# Side-chain requirements for an antibody Fv against a DUF6970 domain

A site that mixes hydrophobic side chains with acidic and glycine-rich loops poses a problem of desolvation: a binder must cover the nonpolar surface without leaving nearby charges and backbone groups deprived of partners. The DUF6970 domain-containing protein from Bacteroidota presented such a site to an antibody Fv.

Target sequence: MKYILLMSAGLMIFAACNKSGKITGGSACIKGKVTDFRSGTEICSSGATVKQYTFQSQNVYVFDQGTCGADFARPVLHENCDTLGFLGGIAGNGAINGQHFYDNATYVSTIWSN

Starting Fv: VH: QVQLVQSGAEVKKPGSSVKVSCKASGYKMFLPFMHWVRQAPGQGLEWIGYIFLFADYTEYNQKFKDKATITADESTNTAYMELSSLRSEDTAVYYCAREDTSGFYWGQGTLVTVSS VL: DIQMTQSPSTLSASVGDRVTITCSASSSVGSPHWYQQKPGKAPKLLIYTKSKLDSGVPARFSGSGSGTEFTLTISSLQPDDFATYYCHQSDNFLWTFGQGTKVEVK

All structures and outcomes were computed, so statements about binding describe predicted interface quality and were never tested experimentally. Residues are numbered sequentially along each chain, not by an antibody scheme. Binder residues are marked VH or VL, and the working design is the best obtained up to that point.

## VH Phe52Glu

Checked in silico, VH Phe52Glu looked like a large step down from the starting design. The phenylalanine had rested against target Pro75 and Phe86, whereas the variant could not be placed reliably. A carboxylate was probably too costly to bury against these nonpolar residues.

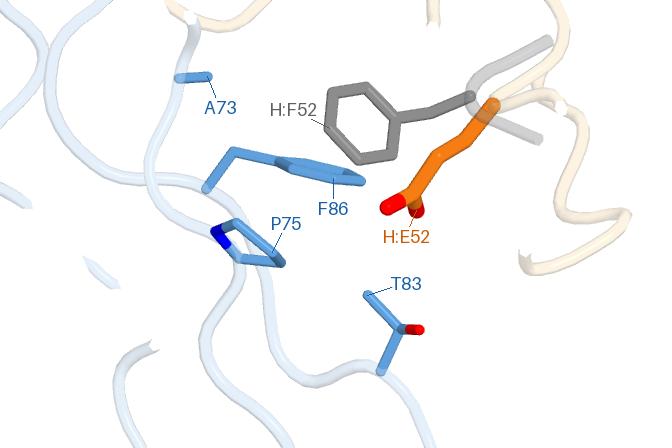
VH Phe52Glu overlaid on the earlier pose near target Pro75 and Phe86, with the old side chain gray, the new one orange and target residues blue. In every panel, a dashed line is a polar contact in that particular model; the description keeps to bonds found in a majority of the models.

## VH Tyr57Met

As a variant of the working design, VH Tyr57Met was predicted to bind about equally well. Methionine covered target Thr83 and Phe86 as tyrosine had, suggesting that the ring was dispensable. Elsewhere, VH Phe30 reached target Asp36, while VH Phe33 left target Ala73 and VH Ala55 lost its hydrogen bond to target Thr83. Tyrosine was retained.

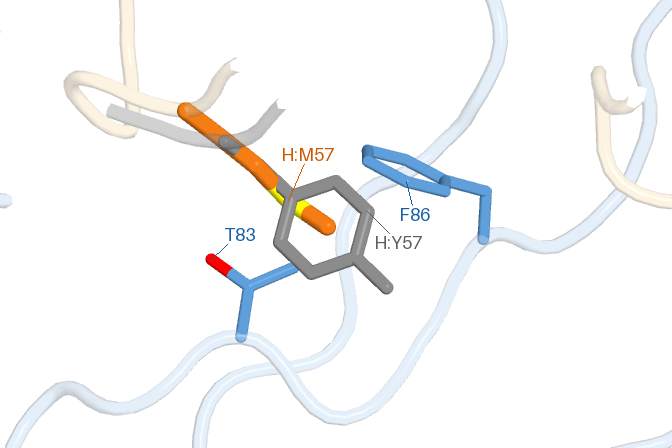
VH Tyr57Met beside target Thr83 and Phe86.

## VH Tyr50Val/Phe54His and VL Phe93Gln

Once VH Tyr50Val/Phe54His and VL Phe93Gln were introduced, the Fv became a far weaker predicted binder. VH Phe54 had lain against target Phe37, Phe63 and Pro75, and VL Phe93 against target Ala73, Phe86 and Gly89, while VH Tyr50 only grazed the site. No dependable pose emerged. Making both phenylalanines polar was a plausible cause, although their effects were not separated.

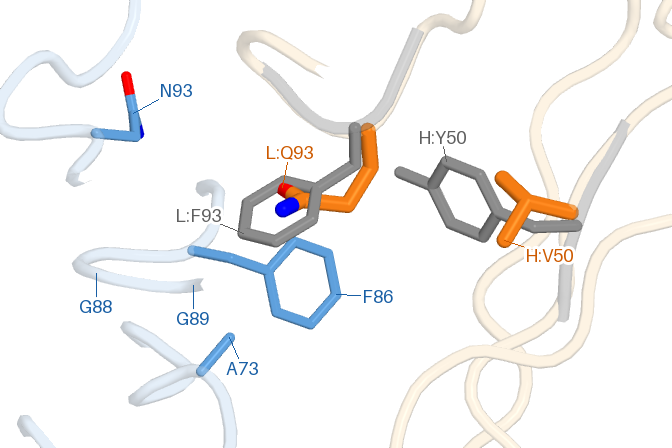
VL Phe93Gln and VH Tyr50Val overlaid on the earlier pose near target Ala73, Phe86 and Gly89.

## VH Leu31Arg/Phe33Ser/Gly103Ala and VL Tyr48Phe

Introducing VH Leu31Arg/Phe33Ser/Gly103Ala and VL Tyr48Phe sharply decreased predicted affinity and left the binding mode uncertain. VH Leu31 had contacted target Phe37, Glu42 and Phe72, and VH Phe33 had covered target Ala73 and Phe86. Losing this hydrophobic packing may have mattered more than the milder substitutions near target Ile90.

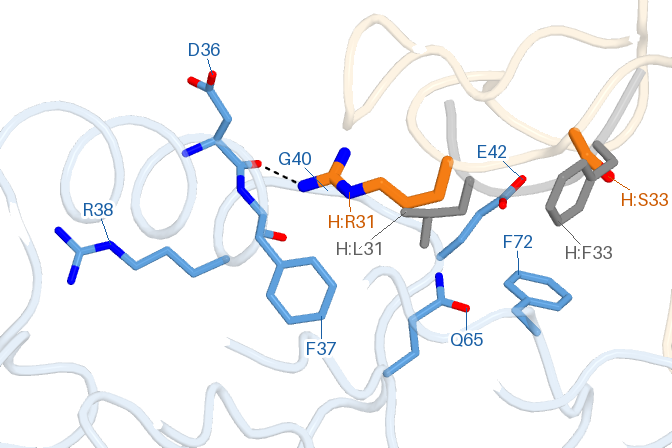
VH Leu31Arg/Phe33Ser with target Phe37, Glu42 and Phe72.

## VH Tyr27Arg/Phe54Glu/Tyr57His and VL Ser90Ile

Computed against the working design, VH Tyr27Arg/Phe54Glu/Tyr57His with VL Ser90Ile was strongly negative for binding. VH Tyr27 and VL Ser90 had been marginal contacts, while VH Tyr57 had met target Thr83 and Phe86. Without a reliable pose, the likeliest explanation was the charge placed at VH 54, facing target Phe37 and Phe63.

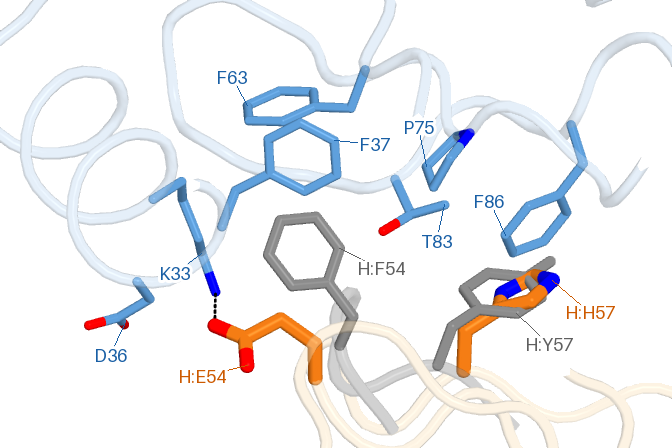
VH Phe54Glu/Tyr57His with target Phe37, Phe63, Thr83 and Phe86.

## VH Phe33Asn/Tyr50Leu/Glu99Met and VL His33Ile

In silico, VH Phe33Asn/Tyr50Leu/Glu99Met with VL His33Ile appeared to be a severe downgrade, and its orientation was unresolved. The set removed the VH Phe33 ring from target Ala73 and Phe86 and altered VH Glu99 and VL His33, which had bordered target Ile90. Either disturbance could have been responsible.

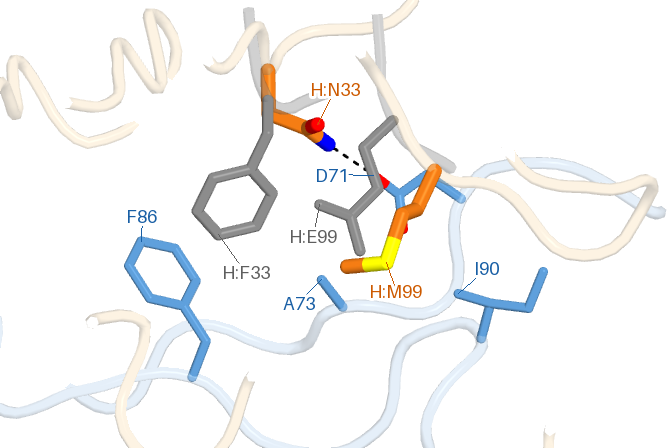
VH Phe33Asn/Glu99Met with target Ala73, Phe86 and Ile90.

## VH Lys28Met

Relative to the working design, VH Lys28Met was modelled as a similarly effective binder and was not adopted. Methionine still leaned on target Glu42, although the backbone hydrogen bond to it disappeared. VH Leu31 gained target Gln65 as VH Ala55 left target Thr83. The lysine's charge apparently contributed little.

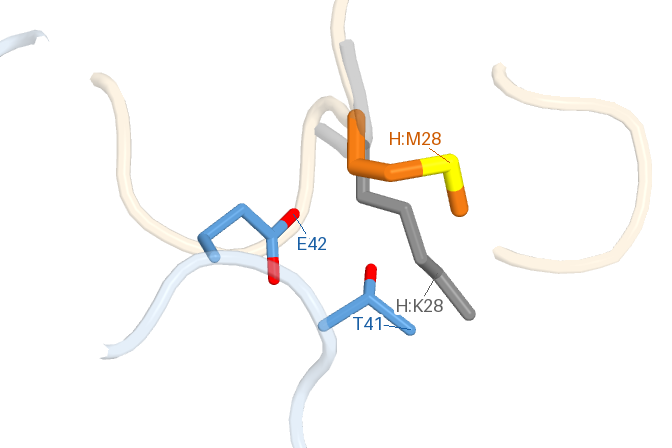
VH Lys28Met beside target Thr41 and Glu42.

## VH Phe30Met/Phe54Tyr and VL Phe93Asn

With VH Phe30Met/Phe54Tyr and VL Phe93Asn in place, predicted binding became much weaker, and no trustworthy pose was found. VH Phe30 had merely brushed target Asp36. The added hydroxyl at VH 54 may have fitted poorly against target Phe37 and Phe63, or the small amide at VL 93 may have left target Phe86 uncovered.

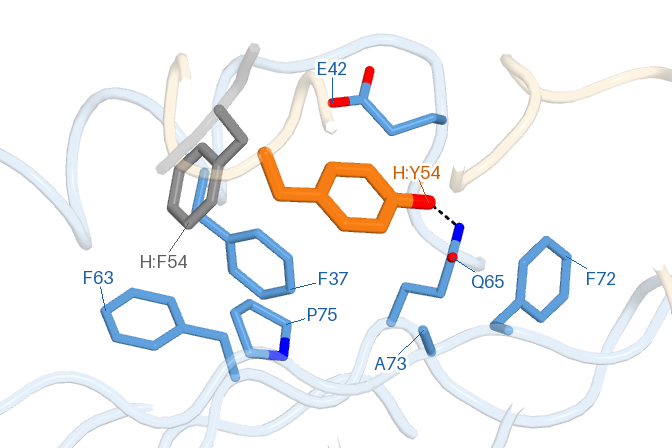
VH Phe54Tyr with target Phe37, Phe63 and Pro75.

## VL Ser31Tyr

Introducing VL Ser31Tyr into the still unchanged starting Fv increased its predicted affinity. Serine had made no persistent contact, whereas tyrosine reached target Ala91, presumably burying more of the glycine-rich loop. Elsewhere, VH Thr101 gained target Ala70 and took over target Phe72 from VH Leu31 and Pro32, while VH Glu99 left target Ile90. This became the working design.

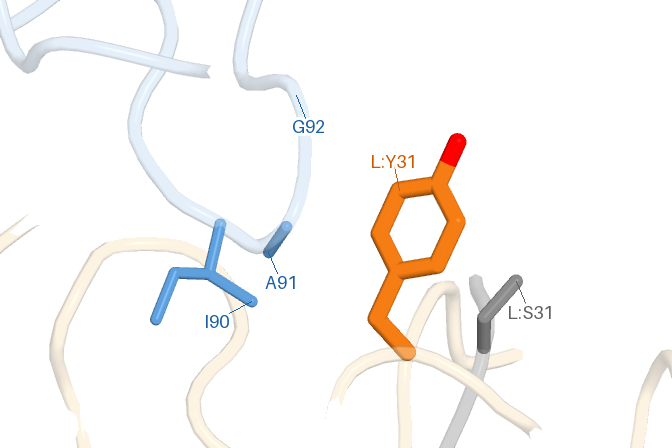
VL Ser31Tyr beside target Ile90, Ala91 and Gly92.

## VL Phe93Pro

The computed effect of VL Phe93Pro on the new working design was strongly unfavorable. Phenylalanine had spanned target Ala73, Phe86 and Gly89, but proline scarcely reached even Phe86. This isolated substitution supported a need for a large nonpolar group here, although proline might also have strained the loop.

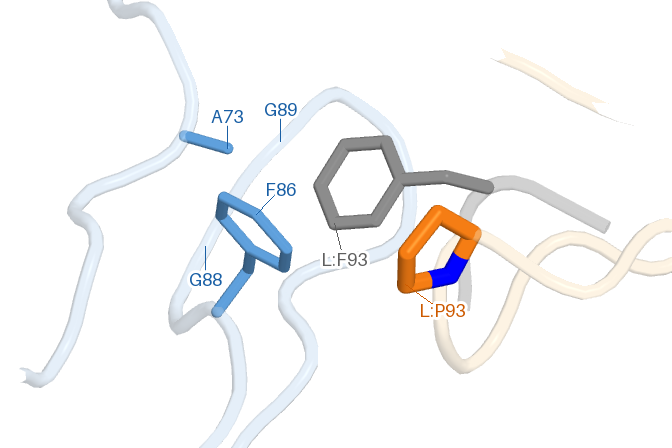
VL Phe93Pro with target Ala73, Phe86 and Gly89.

## VH Lys28Thr

Examined computationally, VH Lys28Thr looked like a downgrade. Lysine only skirted target Thr41 and Glu42 in this working design, and threonine settled against Glu42, so the contacts did not explain the loss.

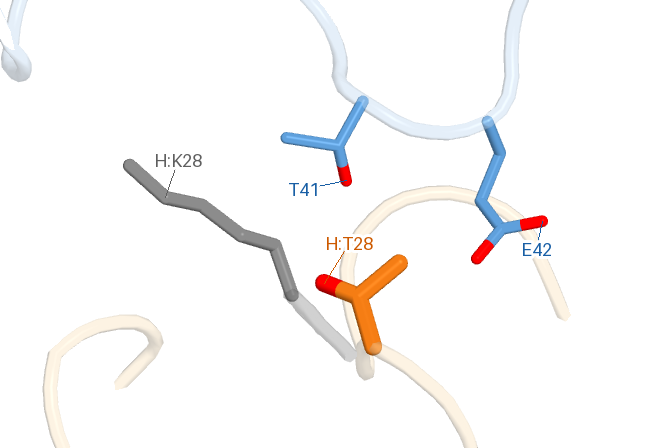
VH Lys28Thr beside target Thr41 and Glu42.

## VH Ala55Val/Asp100Arg and VL Ser90Asp

The variant carrying VH Ala55Val/Asp100Arg and VL Ser90Asp was a stronger predicted binder than the working design. VH Val55 gave up alanine's backbone hydrogen bond to target Thr83, kept Phe86 and added Pro75 and Leu77, a nonpolar surface suited to its extra methyl groups. VL Asp90 closed on target Ala91, and VH Glu99 hydrogen-bonded to the backbone of target Ile90. VH Arg100, like the aspartate before it, hardly touched the target. All three substitutions were carried forward, their individual contributions unknown.

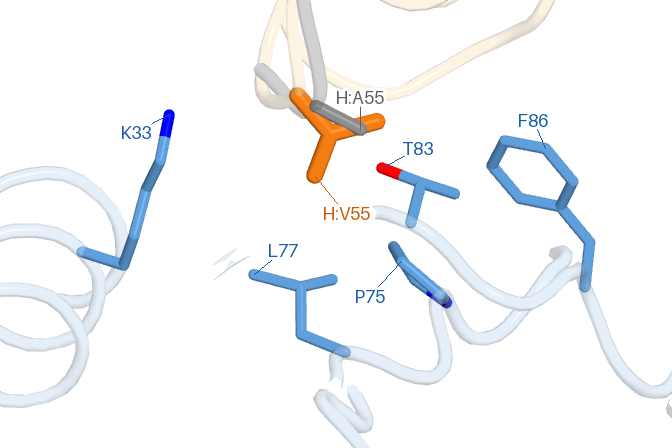
VH Ala55Val with target Pro75, Leu77 and Phe86.

## VH Lys28His

Once VH Lys28His was introduced, modelled binding was neither appreciably tighter nor weaker. Histidine added contact with target Thr41 and preserved the packing and hydrogen bond that lysine now made with target Glu42. That bond came from the binder's backbone, which may explain the tolerance. Lysine stayed.

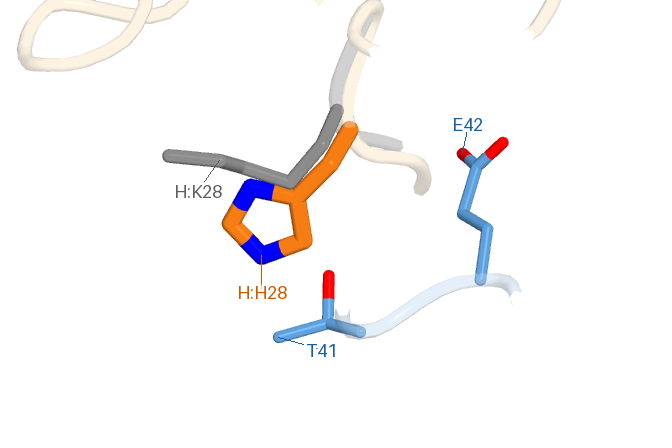
VH Lys28His beside target Thr41 and Glu42.

## VH Leu31Ile/Tyr57Arg/Gly103Pro/Phe104Leu

Introducing VH Leu31Ile/Tyr57Arg/Gly103Pro/Phe104Leu lowered the expected affinity. VH Ile31 kept target Phe37 and Gln65 but lost Glu42, and VH Arg57 kept target Phe86 but lost Thr83. Neither VH Pro103 nor VH Leu104 held target Ile90, and the hydrogen bond from VH Glu99 vanished. These scattered losses seemingly outweighed new contacts with target Asp36, Ala70 and Asn93.

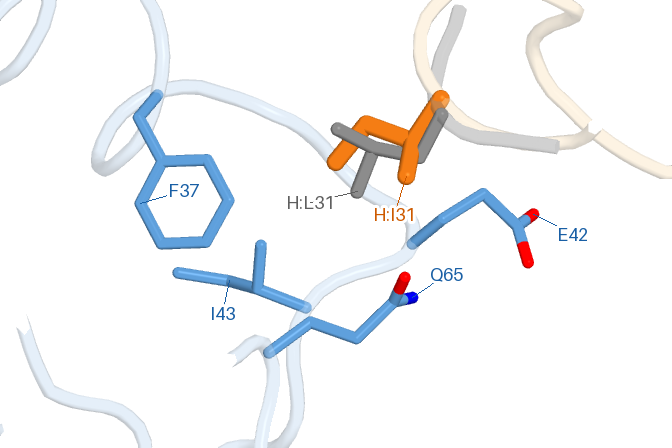
VH Leu31Ile with target Phe37, Glu42 and Gln65.

## VH Pro32His/Phe52Tyr/Glu99Phe and VL Gly30Lys

Computed against the working design, VH Pro32His/Phe52Tyr/Glu99Phe with VL Gly30Lys was positive for binding. VH His32 hydrogen-bonded to target Glu42, which proline had only grazed, and VH Tyr52 preserved the aromatic packing against target Pro75 and Phe86. VH Phe99 surrendered the hydrogen bond to target Ile90, and VL Lys30 remained peripheral.

The unchanged VH Arg100 now formed a salt bridge with target Asp71 and a hydrogen bond to the backbone of target Ala70. Better pairing with the acidic loops plausibly explained the gain, though no single substitution could be credited. All four entered the working design.

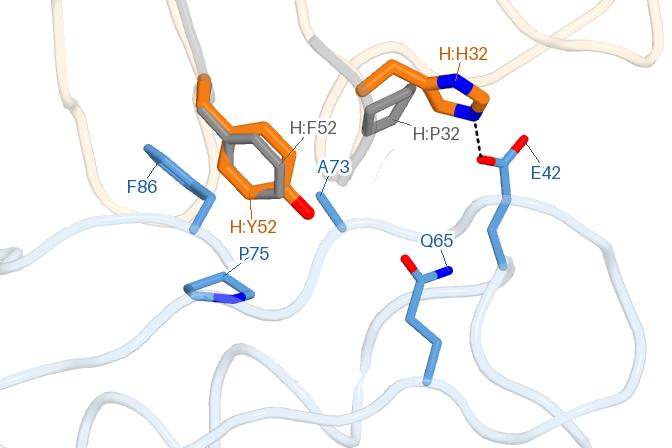
VH Pro32His/Phe52Tyr with target Glu42, Pro75 and Phe86.

## VH Phe33Asp/Arg100Lys and VL Asp91Tyr/Phe93Ile

Checked in silico, VH Phe33Asp/Arg100Lys with VL Asp91Tyr/Phe93Ile appeared to be a step backward. VH Asp33 abandoned target Ala73 and Phe86. VH Lys100, despite its charge, did not reproduce arginine's bonds to target Ala70 and Asp71. VL Tyr91 loosened the contact with target Ala91, and VL Ile93 held target Phe86 but lost Gly89 and Asn93. Both packing and polar losses probably contributed.

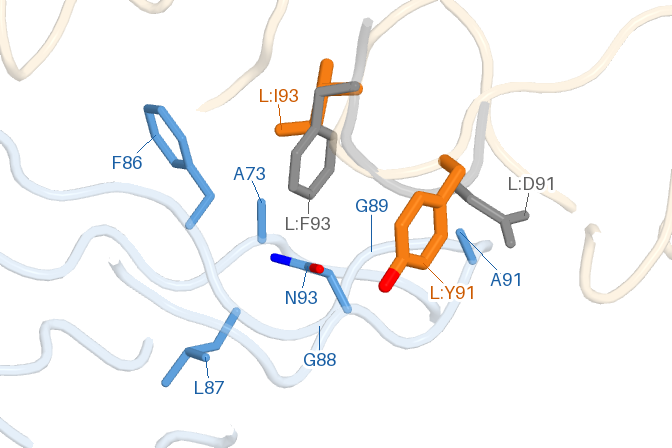
VL Asp91Tyr/Phe93Ile with target Phe86, Gly89, Ala91 and Asn93.

## VH Tyr52Arg/Arg100Leu and VL Asp91Pro

As a variant of the working design, VH Tyr52Arg/Arg100Leu with VL Asp91Pro was predicted to bind more weakly. VH Arg52 lost target Pro75 but hydrogen-bonded to target Gln65 and the Ala73 backbone. VH Leu100 touched target Asp71 without being able to pair with its charge, and VL Pro91 scarcely met target Ala91. The new bonds apparently could not repay the lost salt bridge and ring packing.

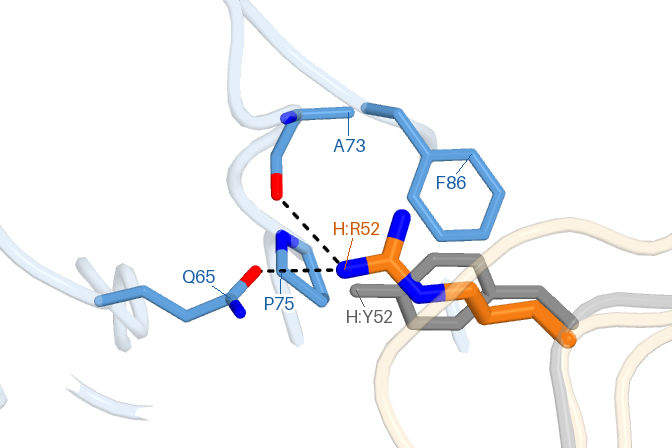
VH Tyr52Arg with target Gln65, Ala73, Pro75 and Phe86.

## The accumulated substitutions

The best design overall carried VH Pro32His/Phe52Tyr/Ala55Val/Glu99Phe/Asp100Arg and VL Gly30Lys/Ser31Tyr/Ser90Asp. It was predicted to bind far better than the starting Fv, and its interface was modelled with confidence.

Final Fv: VH: QVQLVQSGAEVKKPGSSVKVSCKASGYKMFLHFMHWVRQAPGQGLEWIGYIYLFVDYTEYNQKFKDKATITADESTNTAYMELSSLRSEDTAVYYCARFRTSGFYWGQGTLVTVSS VL: DIQMTQSPSTLSASVGDRVTITCSASSSVKYPHWYQQKPGKAPKLLIYTKSKLDSGVPARFSGSGSGTEFTLTISSLQPDDFATYYCHQDDNFLWTFGQGTKVEVK

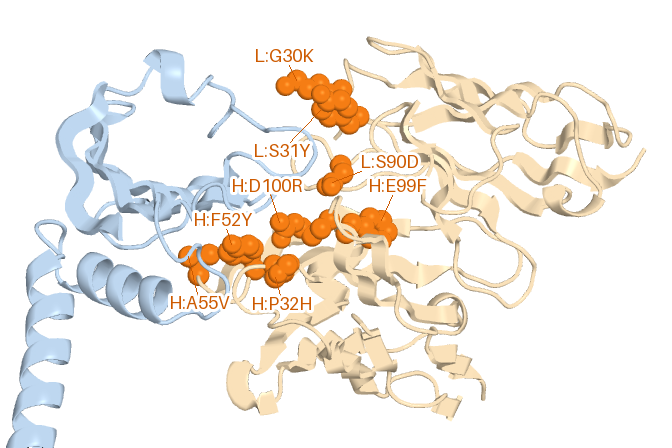
The whole final complex, with the target pale blue, the binder pale orange and side chains differing from the start as orange spheres.

## What the predictions favored

The predictions favored an aromatic core around target Phe86, supplied by VH Phe33, phenylalanine or tyrosine at VH 52, and VL Phe93, with VH Phe54 against target Phe37, Phe63 and Pro75. Nonpolar contact extended outward through VH Leu31 to target Phe37, VH Val55 to target Leu77, and VH Phe104 to target Ile90. VL Tyr31, against target Ala91, was the only gain traceable to a single substitution.

At the acidic loops, the favored design offered hydrogen-bond donors: VH His32 for target Glu42, and VH Arg100 and Thr101 for target Asp71. The periphery allowed some freedom, since VH 57 accepted methionine and VH 28 accepted methionine or histidine, though not threonine.

The predictions argued most directly against glutamate at VH 52 and proline at VL 93. With less certainty, because the substitutions came in groups, they also disfavored replacing VH Arg100 or exchanging the core rings for small polar or charged side chains.